# Mutating a minibinder against an SF3b component

The target is a component of the SF3b subcomplex of the U2 snRNP.

Target sequence: MPPIRTRNKRKPPPDGFDDIEDTLLEFENKMKDAENAPHDGKRRNEVLWPIFQISHQRSRYIYDMYLKEGISRDLYDWLLKNKYADPLLIAKWKKQGYEKLCCLKCIQTKETNFGSTCICRVPKARMTGGNAVECVNCGCHGCASSD

Starting binder sequence: GGGGELSEEERERREEIIDTLEDYYIQYRIIVALFKRKSKGKSKEERRELLREMREEVRELIREVRRYLRSVQ

Here is the predicted structure of the unmutated complex.
Amino acid sequence: MPPIRTRNKRKPPPDGFDDIEDTLLEFENKMKDAENAPHDGKRRNEVLWPIFQISHQRSRYIYDMYLKEGISRDLYDWLLKNKYADPLLIAKWKKQGYEKLCCLKCIQTKETNFGSTCICRVPKARMTGGNAVECVNCGCHGCASSD
Amino acid sequence: GGGGELSEEERERREEIIDTLEDYYIQYRIIVALFKRKSKGKSKEERRELLREMREEVRELIREVRRYLRSVQ
């Protein structure tokens, strides 16, 4: 075995990657389309909404596949290490009250004026006046666990 | 009334429906991936049984989607 030269330039992914590779490719293609989409008539934050949405969907897919034992712990850890999913967001989903959290920015209360969280965190049953709900970061219409 | 520009409330409602349908699509992709994993190394007969199970899960998902769509009319 020649220790200096190798035909493989990268490690192969863990077993089971082929079971989810086509779905991960779909997320990658959606991300590329979102990054290249025209910005006409959109507010600056609305330009980023699809990017956050796709990132959230991809993390949810990977985490749910792991919970359903559809991917091994080794593959799951490899996916997080290689940035296919957001480990900090997933960590929040494990905590009571955060099971549907749309993104980490929505709960950064200590760094904002008046300590407020995003309106998407307010349960719809506690809304007053029937106001429209749009997350400033991802455009979702609510991510409270009780909804 | 029907024509022209959507109200903000109607636009938001449509966006919520689309978001919900995307969540169902993700559930479908999970069902397919689980079938691929379970089917590895199985005999033809075992794969046929797993395919029946996957088809039943998809049928249940489609029923749930149809129930949802009726509820938001």
């Amino acid at each position: 075995m020649p220790p200096i030269r190798t035909r493989n330039k990268r490690k192969p992914p863990p077993d089971g990657f082929d079971d989810i590779e086509d779905t991960l490719l779909e997320f990658e293609n959606k991300m590329k389309d979102a990054e290249n989409a025209p910005h006409d008539g959109k507010r600056r934050n609305e330009v980023l909404w699809p990017i956050f949405q796709i990132s959230h969907q991809r993390s949810r897919y990977i985490y749910d596949m792991y919970l359903k034992e559809g991917i091994s712990r080794d593959l799951y850890d490899w996916l997080l290490k290689n940035k296919y999913a957001d480990p900090l967001l997933i960590a929040k989903w494990k905590k009571q009250g955060y099971e549907k959290l749309c993104c980490l920015k929505c709960i950064q209360t200590k760094e904002t004026n008046f300590g407020s969280t995003c309106i998407c965190r307010v349960p719809k049953a506690r809304m007053t006046g029937g106001n429209a709900v749009e997350c400033v970061n991802c455009g979702c219409h609510g991510c409270a666990s009780s909804d | 009334g029907g024509g022209g520009e959507l109200s903000e409330e109607e636009r938001e409602r449509r966006e919520e429906i689309i978001d919900t349908l995307e969540d169902y699509y993700i559930q479908y992709r999970i069902i397919v991936a689980l079938f691929k994993r379970k089917s590895k190394g199985k005999s033809k007969e075992e794969r046929r049984e797993l395919l029946r199970e996957m088809r039943e899960e998809v049928r249940e998902l489609i029923r749930e989607v149809r129930r949802y769509l009726r509820s938001v009319q």

Every structure and outcome here is a computed view of the interface, and none is a laboratory measurement.

1. Is predicted binding increased, decreased or unchanged by the binder mutation E22M? Increased. The binder's Glu22 hydrogen-bonds to target Gln57, whereas Met22 packs against it, and binder Arg29 gains a contact with target Tyr61. A flexible, nonpolar side chain seems to suit this spot better than a charged one, which is costly to shield from water. E22M enters the baseline, the best design so far.

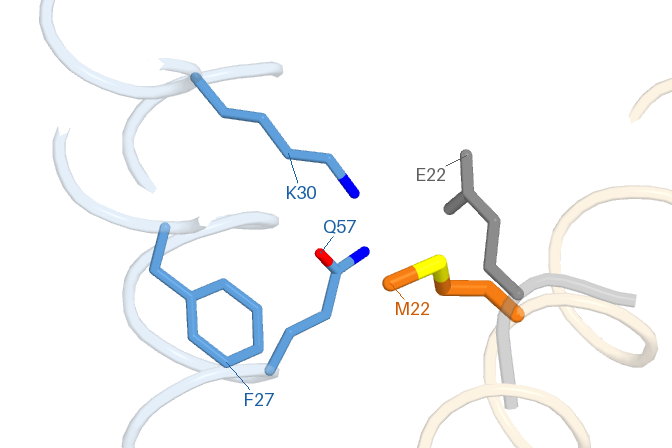
E22M near target Phe27, Lys30 and Gln57, with the old side chain in gray, the new one in orange and target residues in blue. Only one of the repeated predictions is pictured each time, with dashes for its possible hydrogen bonds; the text goes by what most predictions agree on, which may be fewer bonds.

2. Does Y25R+R29K push the predicted affinity up or down? Down. Binder Arg25 replaces tyrosine's hydrogen bond and packing at target Glu26 with a salt bridge, but sits near the positive target Lys30. Binder Lys29 still pairs with Glu26, yet loses arginine's salt bridge to target Asp22 and hydrogen bond to target Thr23. Binder Met22 also slips off target Gln57. Either mutation could be responsible, and neither is kept.

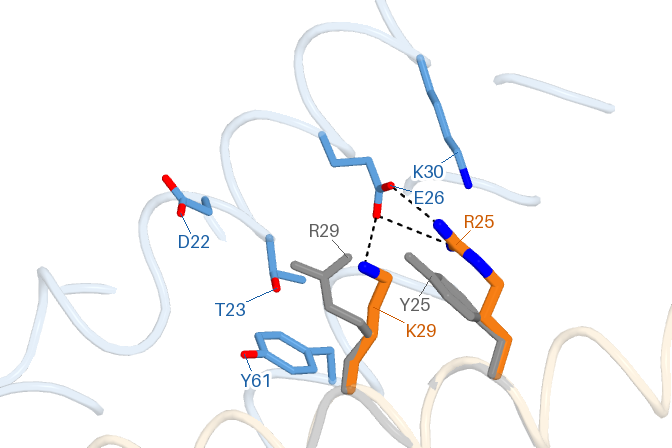
Y25R+R29K with target Asp22, Thr23, Glu26, Lys30 and Tyr61.

3. Is D19E+Q27E predicted to strengthen or weaken binding? Predicted to strengthen it. The binder's Asp19 only grazes target Cys140 and His141, while Glu19, one carbon longer, rests against them and hydrogen-bonds to the His141 backbone. Binder position 27 has no consistent target contact before or after. The extra reach is the likelier explanation, although the mutations are not tested apart. Both join the baseline.

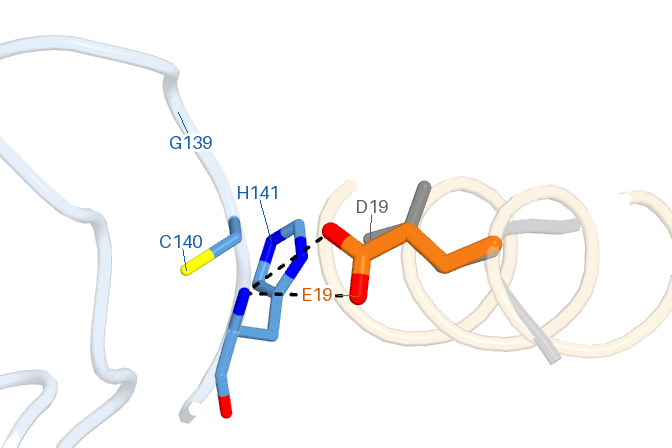
D19E beside target Gly139, Cys140 and His141.

4. Would you expect L34Y+R37Y to be affinity-enhancing, affinity-reducing or neutral? Strongly affinity-reducing, by prediction. In the baseline, binder Leu34 lies against target Lys68 and binder Arg37 against target Gly70. The variant cannot be placed reliably on the target, so its contacts are unknown. The bulky rings may crowd this end of the helix, and the pair is dropped.

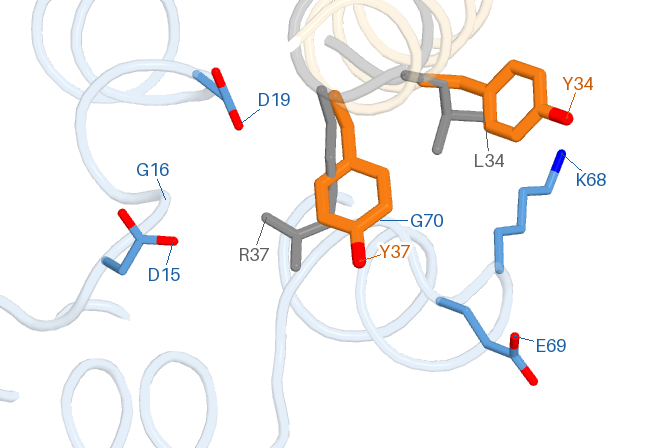
L34Y+R37Y laid onto the baseline's pose, near target Asp19, Lys68, Glu69 and Gly70.

5. Does E19R help or hurt modelled binding? It hurts. Binder Arg19 still touches target Cys140 and forms hydrogen bonds to target His141 and the Gly139 backbone. However, glutamate's packing on His141 and bond to its backbone disappear, as do binder Glu15's contacts with that histidine. The longer, positive side chain apparently fits less well despite its new bonds, so Glu19 stays.

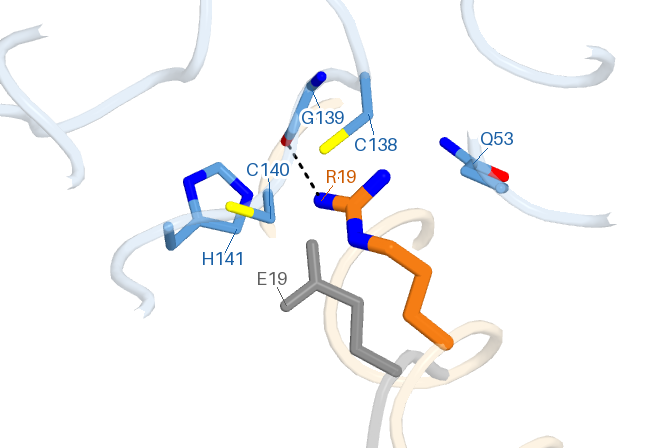
E19R among target Gln53, Gly139, Cys140 and His141.

6. Is the interaction likely to be reinforced by E19Y+I26M? No, it is predicted to be badly undermined. The mutations remove binder Glu19, which engages target Cys140 and His141, and binder Ile26, which sits against target Gln57 and Tyr61. No dependable binding arrangement emerges. Disturbing both patches may be too much, but the blame cannot be divided. The baseline stands.

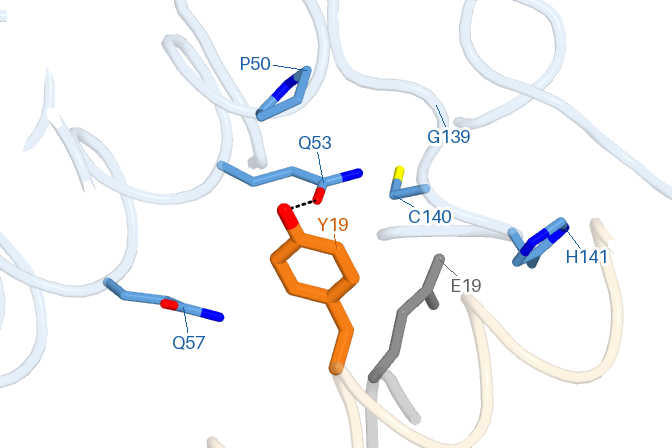
The E19Y mutation near target Gln53, Gln57, Cys140 and His141.

7. With R37L, is computed binding increased, decreased or unchanged? Greatly decreased. Binder Arg37 simply leans on target Gly70, yet with leucine the binder's placement becomes uncertain. That contact alone does not explain so large a loss. One possibility is that the acidic surroundings, including target Asp15, Asp19 and Glu69, favor a positive or polar side chain over a greasy one. Arg37 is retained.

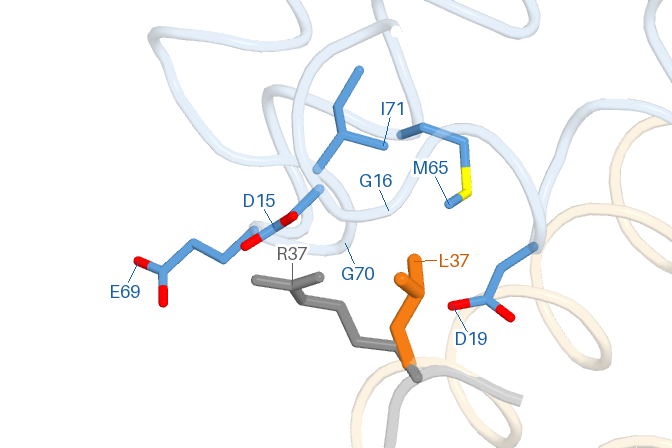
R37L with target Asp15, Asp19, Glu69 and Gly70.

8. Which way does M22E move the predicted affinity, up or down? Down. This reverses the first mutation: binder Glu22 trades packing on target Gln57 for its old hydrogen bond, and binder Arg29 loses its contact with target Tyr61. Seeing the same preference in both directions supports the idea that packing is worth more here than that polar bond. The baseline keeps Met22.

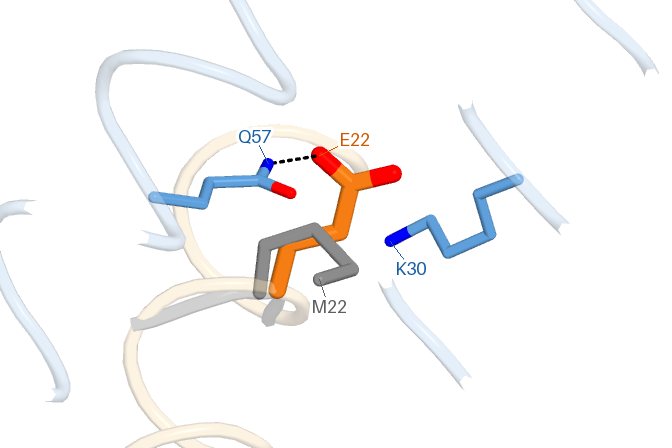
M22E next to target Lys30 and Gln57.

9. Should R29Q+K36R strengthen or weaken binding? It is predicted to weaken it. Binder Gln29 preserves the contacts with target Thr23 and Tyr61 but, being neutral, loses the salt bridges to target Asp22 and Glu26. Binder Arg36 gains a hydrogen bond to the backbone of target Asp19 while giving up lysine's salt bridge to Asp22. Binder Glu15's hydrogen bond to target His141 also goes. Lost charge pairing is a plausible cause, and both mutations are discarded.

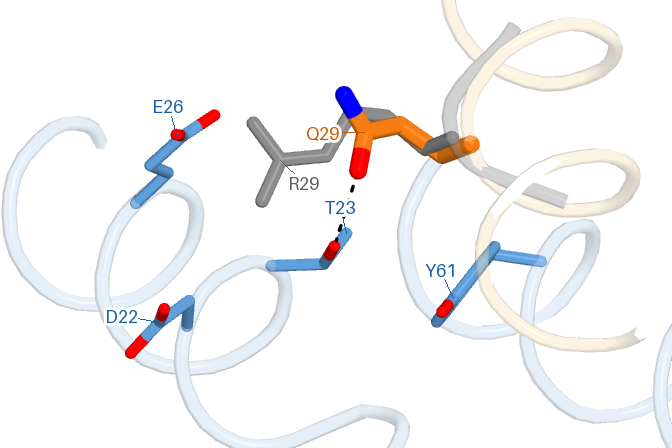
The R29Q mutation facing target Asp22, Thr23, Glu26 and Tyr61.

10. Is E12I+A33S modelled as affinity-enhancing, affinity-reducing or neutral? Affinity-enhancing. Binder Ile12 keeps the contact with target Ala132 and packs against target Glu134, where glutamate had brought a like charge. Binder Ser33 still touches target Met65 and adds a hydrogen bond to target Tyr61, while binder Leu34 now reaches Met65 too. Target His141 loses position 12's packing and binder Glu15's hydrogen bond. Less repulsion, the new hydroxyl or both may explain the gain, and the pair is carried forward.

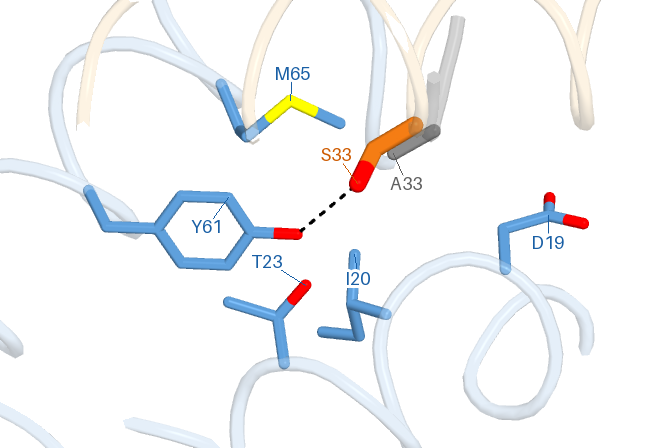
The A33S mutation among target Asp19, Ile20, Thr23, Tyr61 and Met65.

11. Does I26L+I30V help or hurt predicted binding? It hurts. Binder Leu26 stays on target Gln57 but leaves target Tyr61 for Phe27 and Arg60. The smaller binder Val30 holds target Tyr61, Met65 and Lys68 but no longer reaches Asp64. New contacts from binder Glu15 and Tyr25 do not make up the difference. Isoleucine's shape seems to matter at one or both positions, and the baseline keeps both isoleucines.

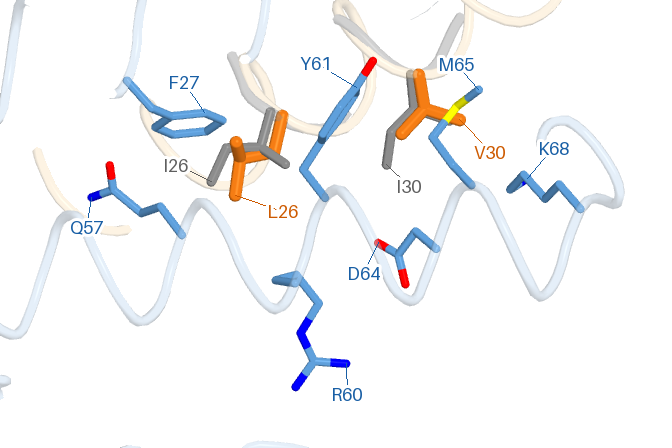
I26L+I30V against target Phe27, Gln57, Arg60, Tyr61, Asp64, Met65 and Lys68.

12. Is M22H+L34Y likely to reinforce the interaction? No, the prediction has it severely undermined. Baseline Met22 packs against target Gln57, and baseline Leu34 against target Met65 and Lys68, but the variant has no trustworthy position on the target. Both variants carrying Tyr34 fare very poorly, which casts suspicion on the ring, although each includes another mutation. Neither change is adopted.

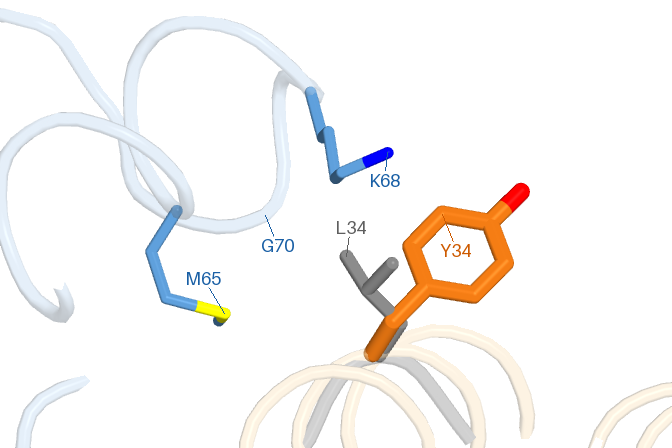
The L34Y mutation laid onto the baseline's pose, beside target Met65, Lys68 and Gly70.

13. Does I30L leave predicted binding increased, decreased or unchanged? Sharply decreased. Binder Ile30 nestles among target Tyr61, Asp64, Met65 and Lys68, and with leucine no convincing complex is predicted. The two side chains are the same size and similarly hydrophobic, but leucine branches one carbon farther from the backbone. This site therefore appears to select for shape, and Ile30 remains.

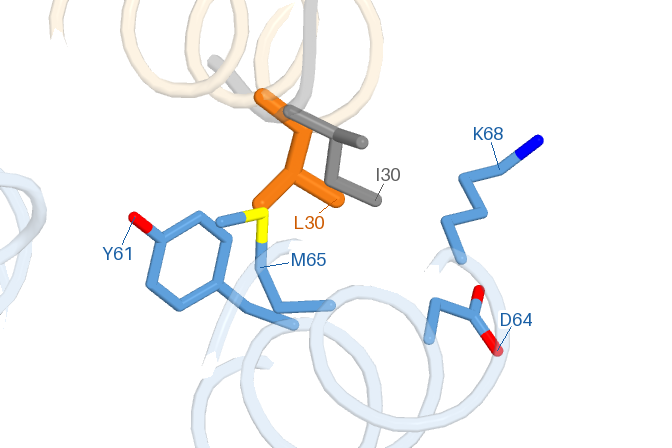
I30L superimposed on the baseline's pose, with target Tyr61, Asp64, Met65 and Lys68.

14. Does E19A+R29Y send the computed affinity up or down? Down. Binder Ala19 is too short to maintain glutamate's contacts with target Cys140 and His141. Binder Tyr29 packs against target Thr23, Glu26 and Tyr61 but lacks arginine's salt bridges and hydrogen bond. Binder Tyr25 also loses its hydrogen bond to Glu26, although binder Glu15 regains one to His141. Losses at either site could account for the result, and the baseline is unchanged.

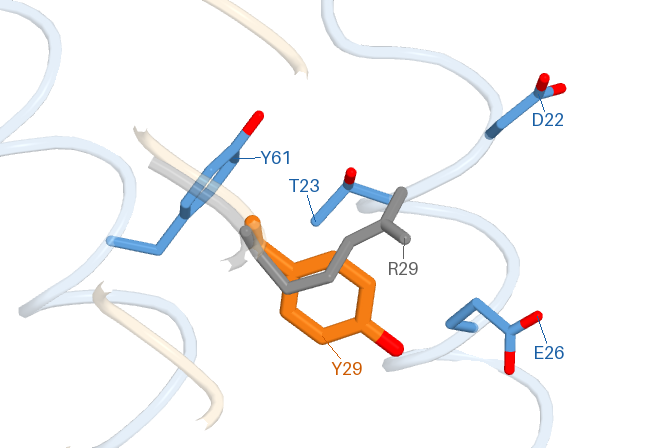
The R29Y mutation with target Asp22, Thr23, Glu26 and Tyr61.

15. Is S33N predicted to strengthen or weaken binding? Predicted to weaken it greatly. Like serine, binder Asn33 hydrogen-bonds to target Tyr61 and touches Met65, and it adds hydrogen bonds to target Asp22, Thr23 and the Asp19 backbone. These contacts do not explain the drop. Perhaps a larger polar group is costly to bury in a space that accepts alanine and serine. Ser33 stays.

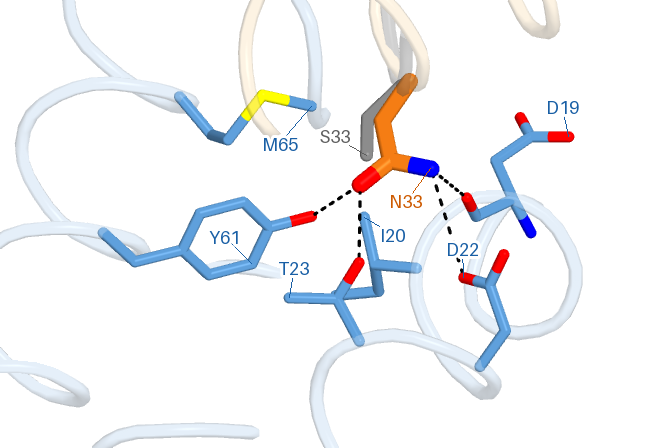
S33N surrounded by target Asp19, Asp22, Thr23, Tyr61 and Met65.

16. Is R11G+R37N expected to be affinity-enhancing, affinity-reducing or neutral? Affinity-reducing. Binder Gly11 forfeits arginine's salt bridge to target Glu134, and glycine also tends to loosen helices. Binder Asn37 keeps the contact with target Gly70 and hydrogen-bonds to target Asp19, while binder Glu8 is no longer close to Glu134's like charge. The contacts point toward position 11, without isolating it. Both arginines stay in the baseline.

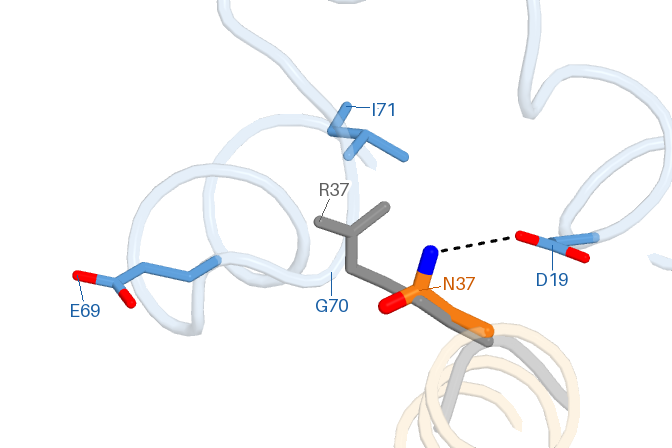
The R37N mutation near target Asp19, Glu69, Gly70 and Ile71.

17. Does E15A help or hurt binding in the prediction? It helps. Binder Glu15 packs against target His141 but puts a negative charge near target Glu134. Ala15 only brushes the histidine and removes that charge. Meanwhile, binder Glu8 gains a salt bridge to target Arg43, binder Glu19 a further hydrogen bond to His141, and binder Ser33 packing against target Tyr61. Reduced repulsion and these adjustments probably outweigh the lost contact. E15A joins the baseline.

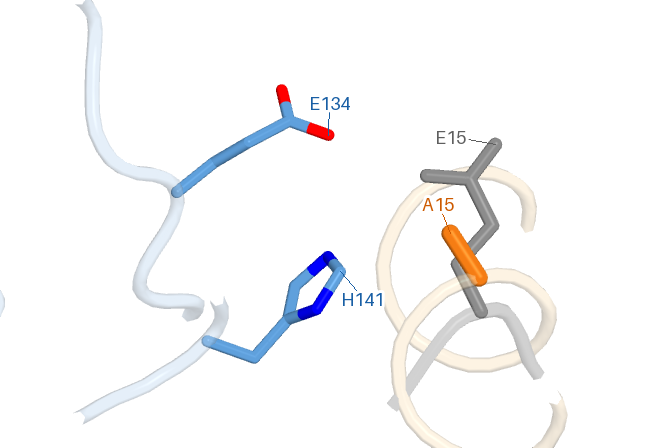
E15A beside target Glu134 and His141.

18. Is the interaction likely to be reinforced by I30Y? No, it is predicted to be heavily undermined. Binder Ile30 fits against target Tyr61, Asp64, Met65 and Lys68, whereas the tyrosine variant has no reliably defined place on the target. A large ring probably cannot match a site where even leucine fares badly. The baseline keeps Ile30.

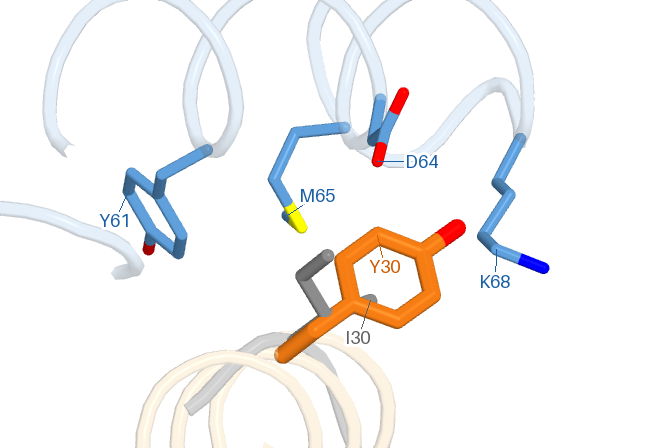
I30Y overlaid on the baseline's pose, among target Tyr61, Asp64, Met65 and Lys68.

The best design overall comes from trial 17 and carries E12I+E15A+D19E+E22M+Q27E+A33S. Its predicted binding is far better than the starting design's, and its interface is modelled with confidence.

Final binder sequence: GGGGELSEEERIRRAEIIETLMDYYIEYRIIVSLFKRKSKGKSKEERRELLREMREEVRELIREVRRYLRSVQ

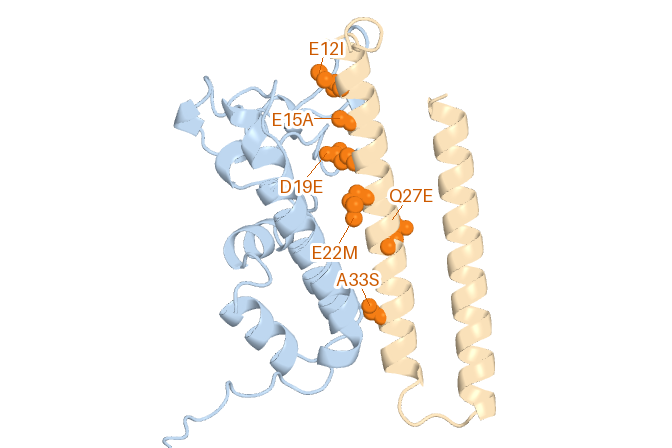
The whole final complex, with the target in pale blue, the binder in pale orange and the side chains that differ from the start as orange spheres.

The predictions favor a binder helix with a closely fitted, mostly nonpolar middle. Binder Met22, Ile26, Ile30 and Leu34 cover the target surface running from Gln57 through Tyr61 and Met65 to Lys68. Single mutations support methionine over glutamate at 22, and isoleucine over leucine or tyrosine at 30. Binder position 33 does best with a small side chain, such as serine.

Around that middle, the predictions favor matched charges. Binder Arg29, Lys36 and Lys40 pair with the acidic patch of target Asp18, Asp19, Asp22 and Glu26, with binder Arg37 nearby. Near target Glu134, the favored design keeps binder Arg11 and leaves positions 12 and 15 uncharged. At binder position 19, glutamate reaches target Cys140 and His141 and outperforms arginine.

The changes to avoid, by these predictions, are reshaping binder Ile30, placing asparagine at 33 or leucine at 37, and keeping an acid at 15. Replacing binder Arg29 or putting tyrosine at 34 also looks unfavorable, though that evidence comes only from paired mutations. Against this target, fit and charge appear to be better guides than added hydrogen bonds.